The target, an RRM domain-containing protein from Meloidogyne, poses a problem of mixed chemistry. Its open β-sheet face sets oily and aromatic side chains beside charged ones, so a binder must cover the former without burying the latter unpaired. The binder here is a nanobody, numbered sequentially along its chain. All structures are computer models, and their effects on binding are predicted rather than measured.

Target: MVTPGRIIFIGNIPYNTSRKELADVCANYGTVVDVRIVPSLPDSDRPTVGFAEFQDQKGAENAIRNMNDFDMNGHLLIVKRIGN

Starting nanobody: QVQLVESGGRLVQTGGSLRLSCAASGDIYNILFMGWFRQAPGKEREFVAAISTSDGSTYYADSVAGRFTISRDNAKNTVALQMNSLKPEDTAIYYCAAFARYEGRPFTEYWGQGTQVTVSS

A model of the two together, with the target as the first chain:
Amino acid sequence: MVTPGRIIFIGNIPYNTSRKELADVCANYGTVVDVRIVPSLPDSDRPTVGFAEFQDQKGAENAIRNMNDFDMNGHLLIVKRIGN
Amino acid sequence: QVQLVESGGRLVQTGGSLRLSCAASGDIYNILFMGWFRQAPGKEREFVAAISTSDGSTYYADSVAGRFTISRDNAKNTVALQMNSLKPEDTAIYYCAAFARYEGRPFTEYWGQGTQVTVSS
């Protein structure tokens, strides 16, 4: 069973953000295993949400503390812990 | 492997309230969060609300914050969306979604069939 300590929720993701773009941002905080943007909204002007999995808990904790203010194309990302 | 069934969508008047429910069944133990999305005719599906299955943390789209409340009944493995102060722009098909992470597999998403909410003026 994968524990939630390596996974983060990401809000306020700009429209037109690709999976690769989000993964590249996350990689500043740790080794990234996977990302998902949900739903993909290429023609929407509303921000969306997603999540990312890091290789270890330290990457996820680093992102929770330090990615929350990351300015992505004019949107400040919101990062939340998924459970304990 | 996970089935999601929404219920509760109907016609309501502006200013009214409505509660949607989503029952999850099947291989539910790896679900990390559940949520609601909506799609109005001719528009893209948009995020509404999400809740973590582990600690109950919630997140809401700005357009519904303060009016909608997402909650989870762990005993029945159901998620509800309480919608208050409804507006015509809330008219949409509302979809329940669940997002799971299985060891050795990429993130997996599951969607319900949708339930129609119509808000009349």
């Amino acid at each position: 069973m994968v524990t939630p300590g390596r996974i983060i929720f990401i809000g306020n993701i700009p429209y037109n953000t690709s999976r690769k773009e989000l993964a590249d941002v996350c990689a500043n905080y740790g080794t990234v295993v996977d990302v998902r943007i949900v739903p993909s909204l290429p023609d929407s002007d509303r921000p969306t949400v997603g999540f990312a999995e890091f290789q270890d808990q330290k990457g996820a904790e680093n992102a929770i503390r330090n990615m929350n203010d990351f300015d992505m194309n004019g949107h400040l990302l919101i990062v939340k812990r998924i459970g304990n | 492997q996970v089935q999601l069934v929404e219920s509760g969508g109907r016609l309501v008047q502006t200013g009214g309230s409505l509660r949607l429910s989503c029952a999850a069944s099947g291989d539910i133990y790896n679900i990390l969060f559940m949520g609601w999305f909506r799609q109005a005719p001719g528009k893209e599906r948009e995020f509404v609300a999400a809740i973590s299955t582990s600690d109950g943390s919630t997140y809401y789209a700005d357009s519904v914050a303060g009016r909608f409340t997402i909650s989870r009944d762990n005993a029945k493995n159901t998620v509800a969306l309480q919608m208050n102060s409804l507006k015509p722009e809330d008219t949409a098909i509302y979809y329940c979604a669940a997002f799971a992470r299985y060891e050795g597999r990429p993130f997996t998403e599951y969607w319900g069939q949708g339930t129609q909410v119509t808000v009349s003026s």

Each variant is built on and compared with the template, the best design so far. The first template is the starting nanobody, which has no reliable modelled position on the target.

## Variant 1

If we make N30A and L32D in CDR1 and Y59D in CDR2, do we lose affinity?

Prediction: No, affinity is about the same. Two hydrophobic side chains become acids and an amide is trimmed, but neither design docks convincingly, so contacts cannot be compared. The template stays.

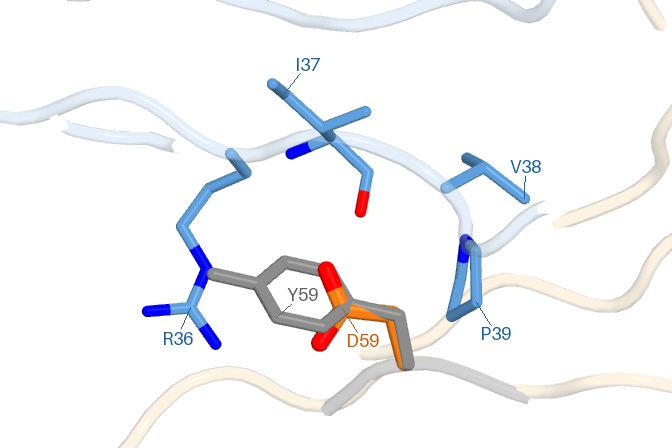
Y59D near target R36, I37, V38 and P39, with the old binder laid onto the new pose; old side chains are gray, new ones orange and target residues blue. Throughout, dashed lines are the polar contacts of just the one model drawn; a bond that most other predictions lack is treated as absent in the text.

## Variant 2

Is binding enhanced by Y29W, S54L and F107H, one change in each CDR?

Prediction: No, it is diminished. Positions 29 and 54 grow, while 107 takes a more polar ring. Placement remains uncertain, leaving the decline unexplained, and the changes are dropped.

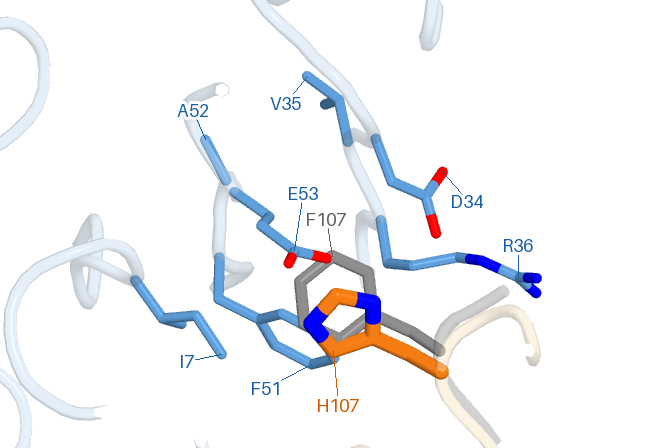
F107H beside target I7, D34, R36, F51 and E53.

## Variant 3

Are S52E and T58S in CDR2, with F99N in CDR3, favourable or unfavourable for binding?

Prediction: Unfavourable. The variant adds a charge and gives up a methyl group and an aromatic ring. It still lacks a dependable pose that could show which matters, and is set aside.

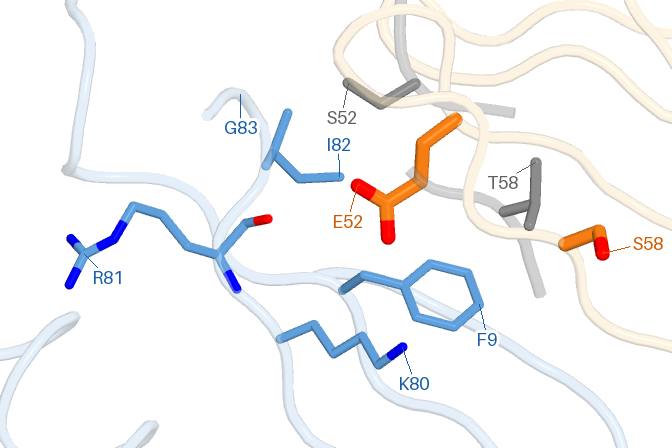
S52E and T58S near target F9, K80, R81 and I82.

## Variant 4

If we make Y29L and F107D, do we lose affinity?

Prediction: Yes, affinity falls. Two aromatic rings go, one replaced by a small acid. With docking unresolved, no particular contact can be blamed. The template is unchanged.

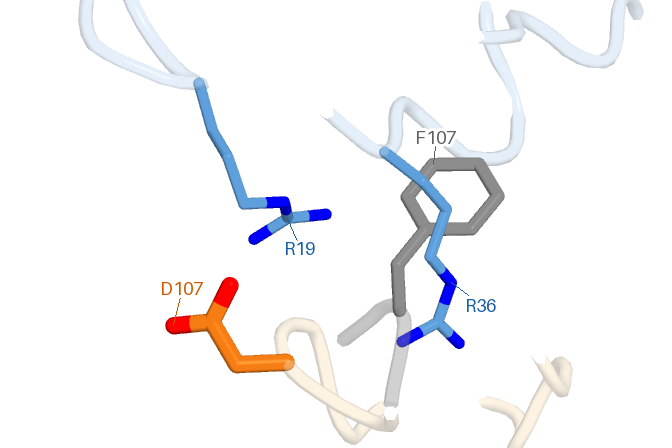
F107D near target R19 and R36, with the old binder laid onto the new pose.

## Variant 5

Does the Y59R, F107L variant bind the target better?

Prediction: No, binding is weaker. A flexible cation and a branched aliphatic group replace two rings. Again there is no trustworthy interface to interpret, and neither change is kept.

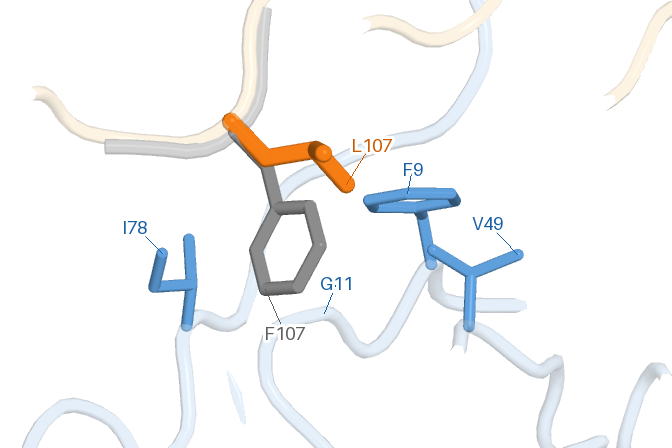
F107L near target F9, G11, V49 and I78, with the old binder laid onto the new pose.

## Variant 6

Do F33A in CDR1, with A100V and R101K in CDR3, help or hinder binding?

Prediction: They help greatly. The nanobody now settles into a defined pose. Its A33 packs against target I82, while K101 lies against target I7 and forms salt bridges with D34 and E53. V100 makes no consistent contact.

Removing the bulky ring may let the binder approach the sheet, and lysine suits a hydrophobic spot bordered by acids, though the three changes cannot be credited separately. This becomes the template.

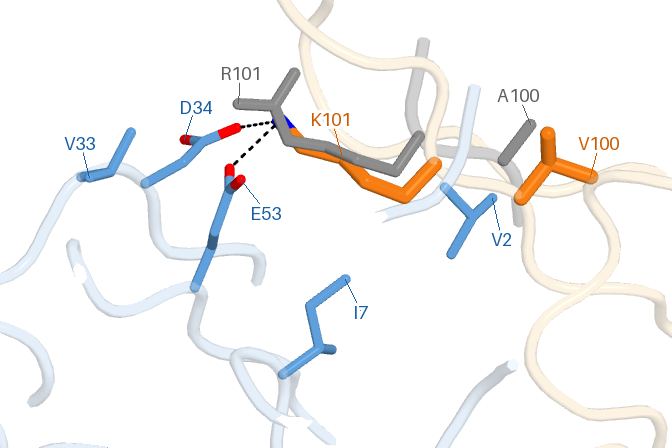
R101K and A100V near target I7, D34 and E53.

## Variant 7

If we make S52N and Y59G in CDR2, is affinity lost?

Prediction: Yes, it falls sharply. In the template, S52 rests against target I82 and Y59 against target F9; the variant has no reliable pose. Glycine removes an aromatic contact and loosens the backbone, a plausible cause, although N52 may contribute. Both are discarded.

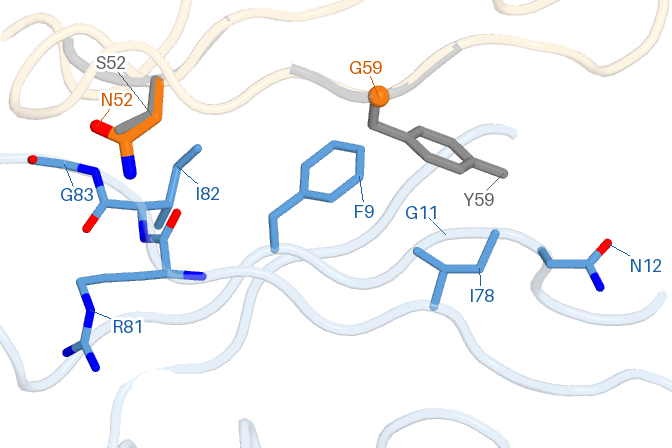
S52N and Y59G near target F9, N12, I78 and I82, with the variant laid onto the earlier design's pose.

## Variant 8

Is binding enhanced by S52F and T53W in CDR2, with P106R in CDR3?

Prediction: Yes, it is enhanced. Where serine reached only target I82, F52 covers F9, K80 and I82. R106 turns proline's glancing contact with target D34 into packing and a salt bridge, while K101 loses its own bridge to that acid. Position 53 has no consistent contact before or after.

Binder Y59 also gains packing on target V49 and a hydrogen bond to the N12 backbone. Broader hydrophobic coverage probably helps outweigh a new like-charge approach between binder E44 and target D43. All three changes carry forward.

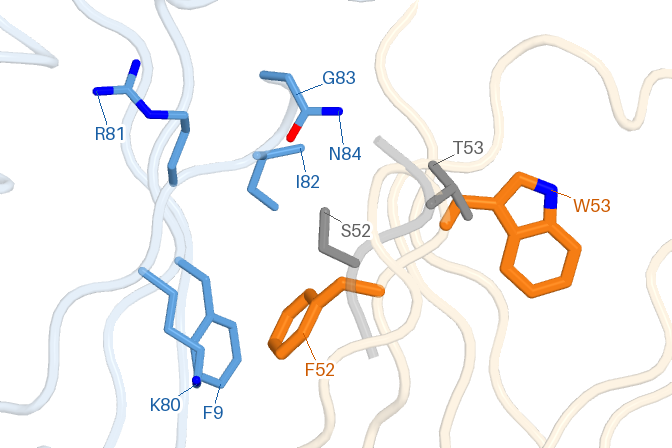
S52F and T53W beside target F9, K80 and I82.

## Variant 9

Are L32D in CDR1, with S54K and S57G in CDR2, favourable or unfavourable?

Prediction: Strongly unfavourable. The defined pose disappears. Template L32 sits among target T3, I7, F51 and I82, S54 hydrogen-bonds to the target's G83 backbone, and S57 grazes K80.

Burying aspartate in that oily patch is probably costly, and lysine may not reproduce serine's short hydrogen bond. L32D also appeared in the neutral variant 1, but there was then no settled interface to disrupt. The template stands.

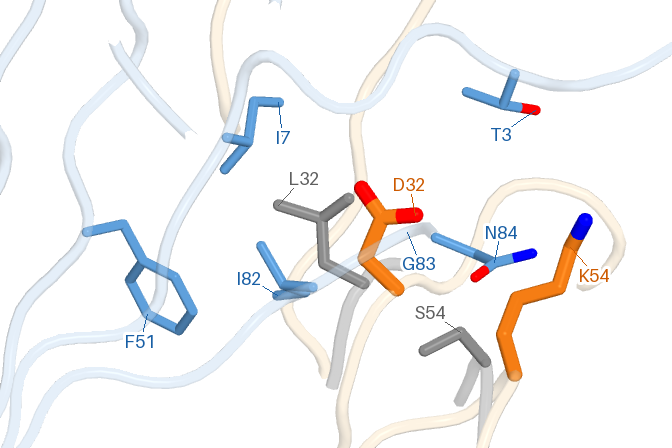
L32D and S54K near target I7, F51, I82 and G83.

## Variant 10

If we make L32Y, F52W and F99M, one in each CDR, do we lose affinity?

Prediction: Yes, a great deal. Y32 keeps target I7, F51 and I82 but loses T3, and W52 reaches nothing beyond phenylalanine's partners. M99 retains target F51 but lets go of V38.

Binder A33 gains target F51 and the E44 repulsion eases, but binder K43 and E103 approach like charges at target R46 and E53, respectively. The larger rings may shift the fit without adding useful coverage. Nothing is retained.

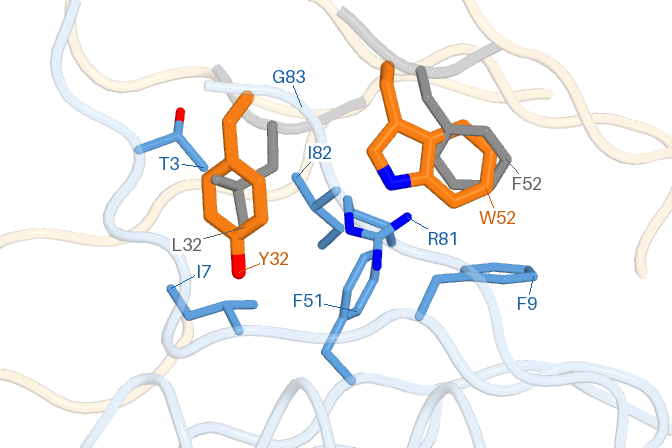
L32Y and F52W against target I7, F9, F51 and I82.

## Variant 11

Does N30I in CDR1, with K101M in CDR3, enhance binding?

Prediction: No, it is greatly diminished. Convincing docking is lost. N30 only brushed target M1, whereas K101 packed against I7 and paired with E53. Methionine offers a similar long chain without the charge, so the missing salt bridge is the likelier cause. The template stays.

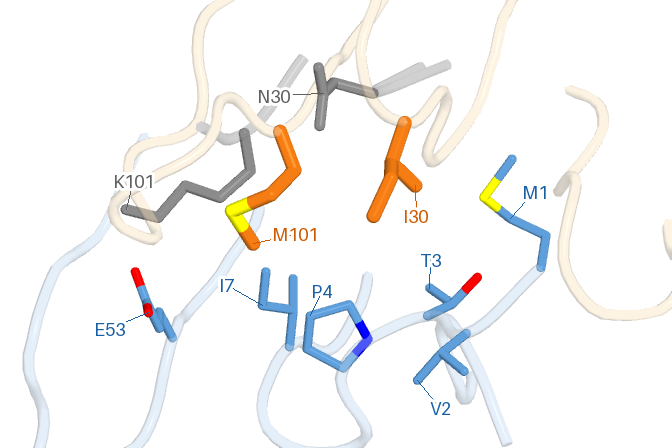
K101M and N30I near target M1, I7 and E53.

## Variant 12

Do N30T in CDR1, with E103L and R105S in CDR3, favour or disfavour binding?

Prediction: They strongly disfavour it. Both before and after, positions 30 and 103 merely skim target M1, and 105 skims D34. Binder K101 loses its packing against target E53, while the E44 repulsion disappears. These small shifts hardly explain so large a drop. The variant is dropped.

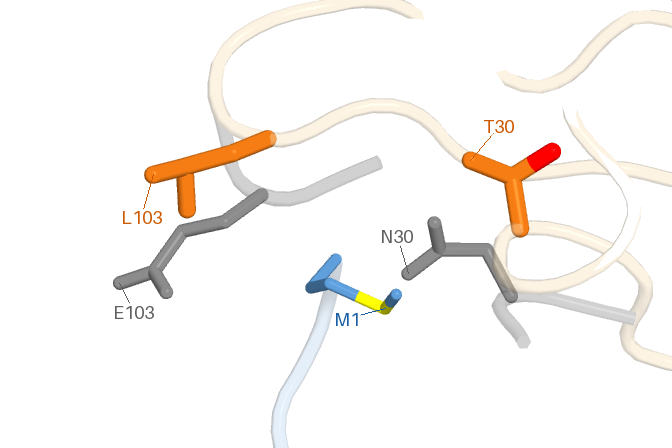
E103L and N30T near target M1.

## Variant 13

If we make F52N in CDR2 and E103I in CDR3, does affinity suffer?

Prediction: Yes, severely. N52 keeps target I82 and gains a hydrogen bond to the R81 backbone, but abandons F9 and K80. One polar bond seems poor compensation for that packing. Position 103 still just grazes target M1, yet it loses its acid as in variant 12, so it may share the blame. Neither change is adopted.

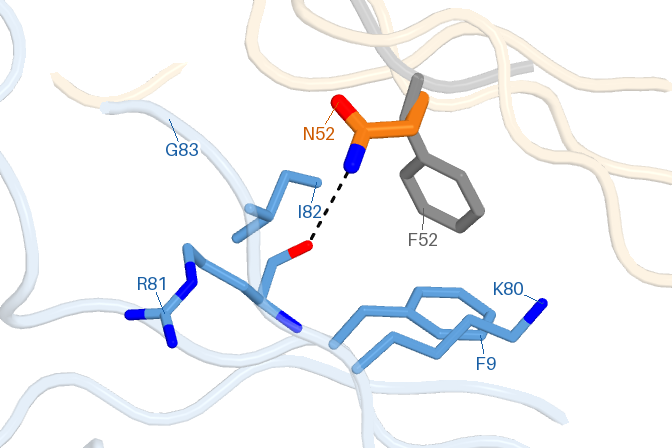
F52N beside target F9, K80, R81 and I82.

## Variant 14

Is binding enhanced by F52L in CDR2 and E109D in CDR3?

Prediction: Yes, it improves. L52 holds target F9 and K80 while releasing I82, and the shorter D109 preserves the salt bridge to target R36. Binder A33 now packs against target F51, and binder A50 against F9. A smaller hydrophobic side chain may let these alanines sit closer to the sheet, though D109 could also contribute. This is the new template.

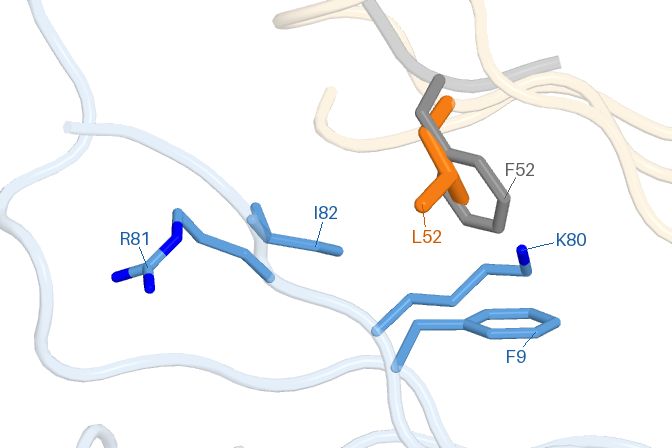
F52L beside target F9, K80 and I82.

## Variant 15

Is L52F in CDR2, with F99M and F107S in CDR3, favourable or unfavourable?

Prediction: Highly unfavourable. F107 packs across target I7, D34, V35, R36, F51, A52 and E53, and its backbone hydrogen-bonds to D34. Serine leaves only a backbone hydrogen bond to R36. M99 again loses target V38, and F52 trades K80 for I82.

Binder L32, A33 and A50 also lose contact with target I7, F51 and F9, respectively. Vacating the broad site at 107 is probably the main cost. The template is retained.

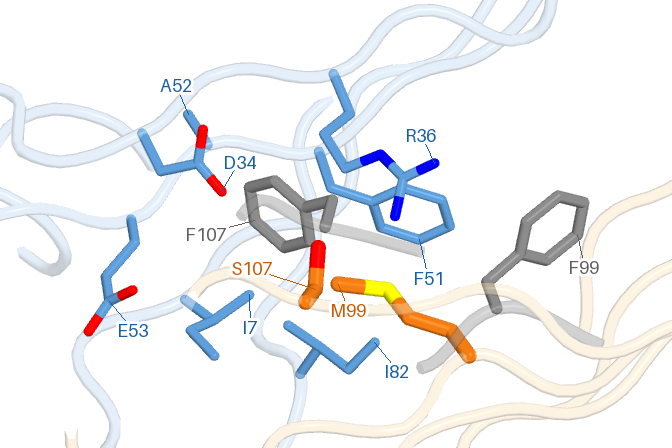
F107S and F99M near target I7, D34, R36, F51 and E53.

## Variant 16

If we make L32I in CDR1 and R105E in CDR3, do we lose affinity?

Prediction: No, affinity is essentially kept. I32 holds target I82 and exchanges I7 for F51, one hydrophobic partner for another. R105 had no consistent contact and E105 only brushes target E53, which may explain why reversing the charge is tolerated. With no clear gain, the template stays.

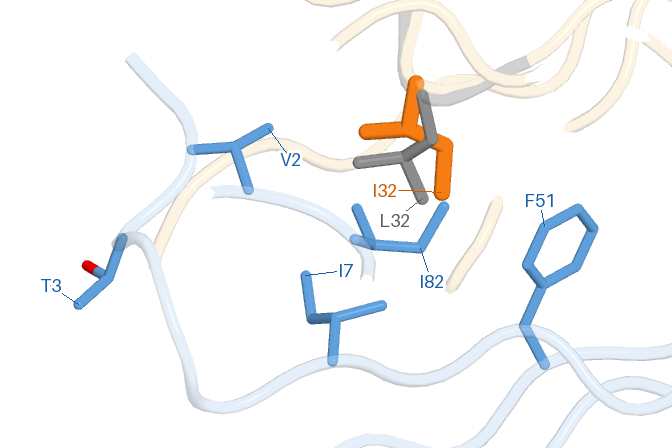
L32I near target I7, F51 and I82.

## What the target asks of a binder

Variant 14 is the best design, with a confidently modelled interface and predicted binding far better than the start. It carries F33A, S52L, T53W, A100V, R101K, P106R and E109D.

Final nanobody: QVQLVESGGRLVQTGGSLRLSCAASGDIYNILAMGWFRQAPGKEREFVAAILWSDGSTYYADSVAGRFTISRDNAKNTVALQMNSLKPEDTAIYYCAAFVKYEGRRFTDYWGQGTQVTVSS

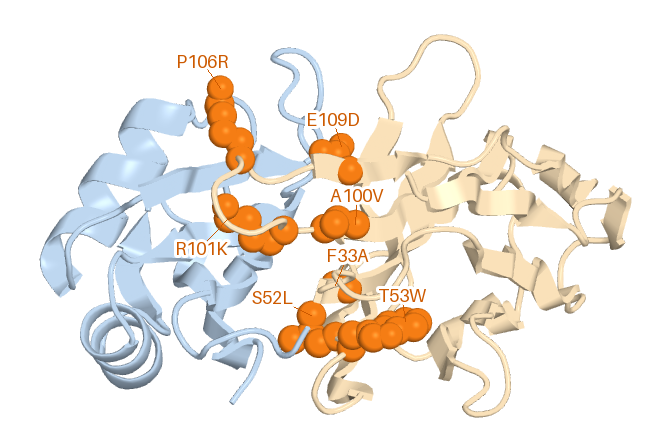
The final complex, with the target pale blue, the binder pale orange and side chains that differ from the start as orange spheres.

The predictions favour close hydrophobic coverage of the sheet. On the binder, that means phenylalanine at 107 over target I7, F51 and their neighbours, phenylalanine at 99 against V38 and F51, and tyrosine at 59 across F9, V49 and I78. Leucine or isoleucine suits 32, leucine suits 52, and small alanines fit at 33 and 50. Framework F37, F47 and W111 extend the packing to target V38, P39 and V49.

Around this core, the models favour complementary charges: binder K101 with target E53, R106 with D34 (despite nearby target R19), D109 with R36, E103 with R6, and framework E46 with R46. Binder S54 adds a hydrogen bond to the G83 backbone.

They argue against an acid at 32, oversized rings at 32 and 52, asparagine at 52, neutralising 101 or 103, and removing the rings at 59, 99 or 107. Because every variant combines changes, each of these preferences is an inference.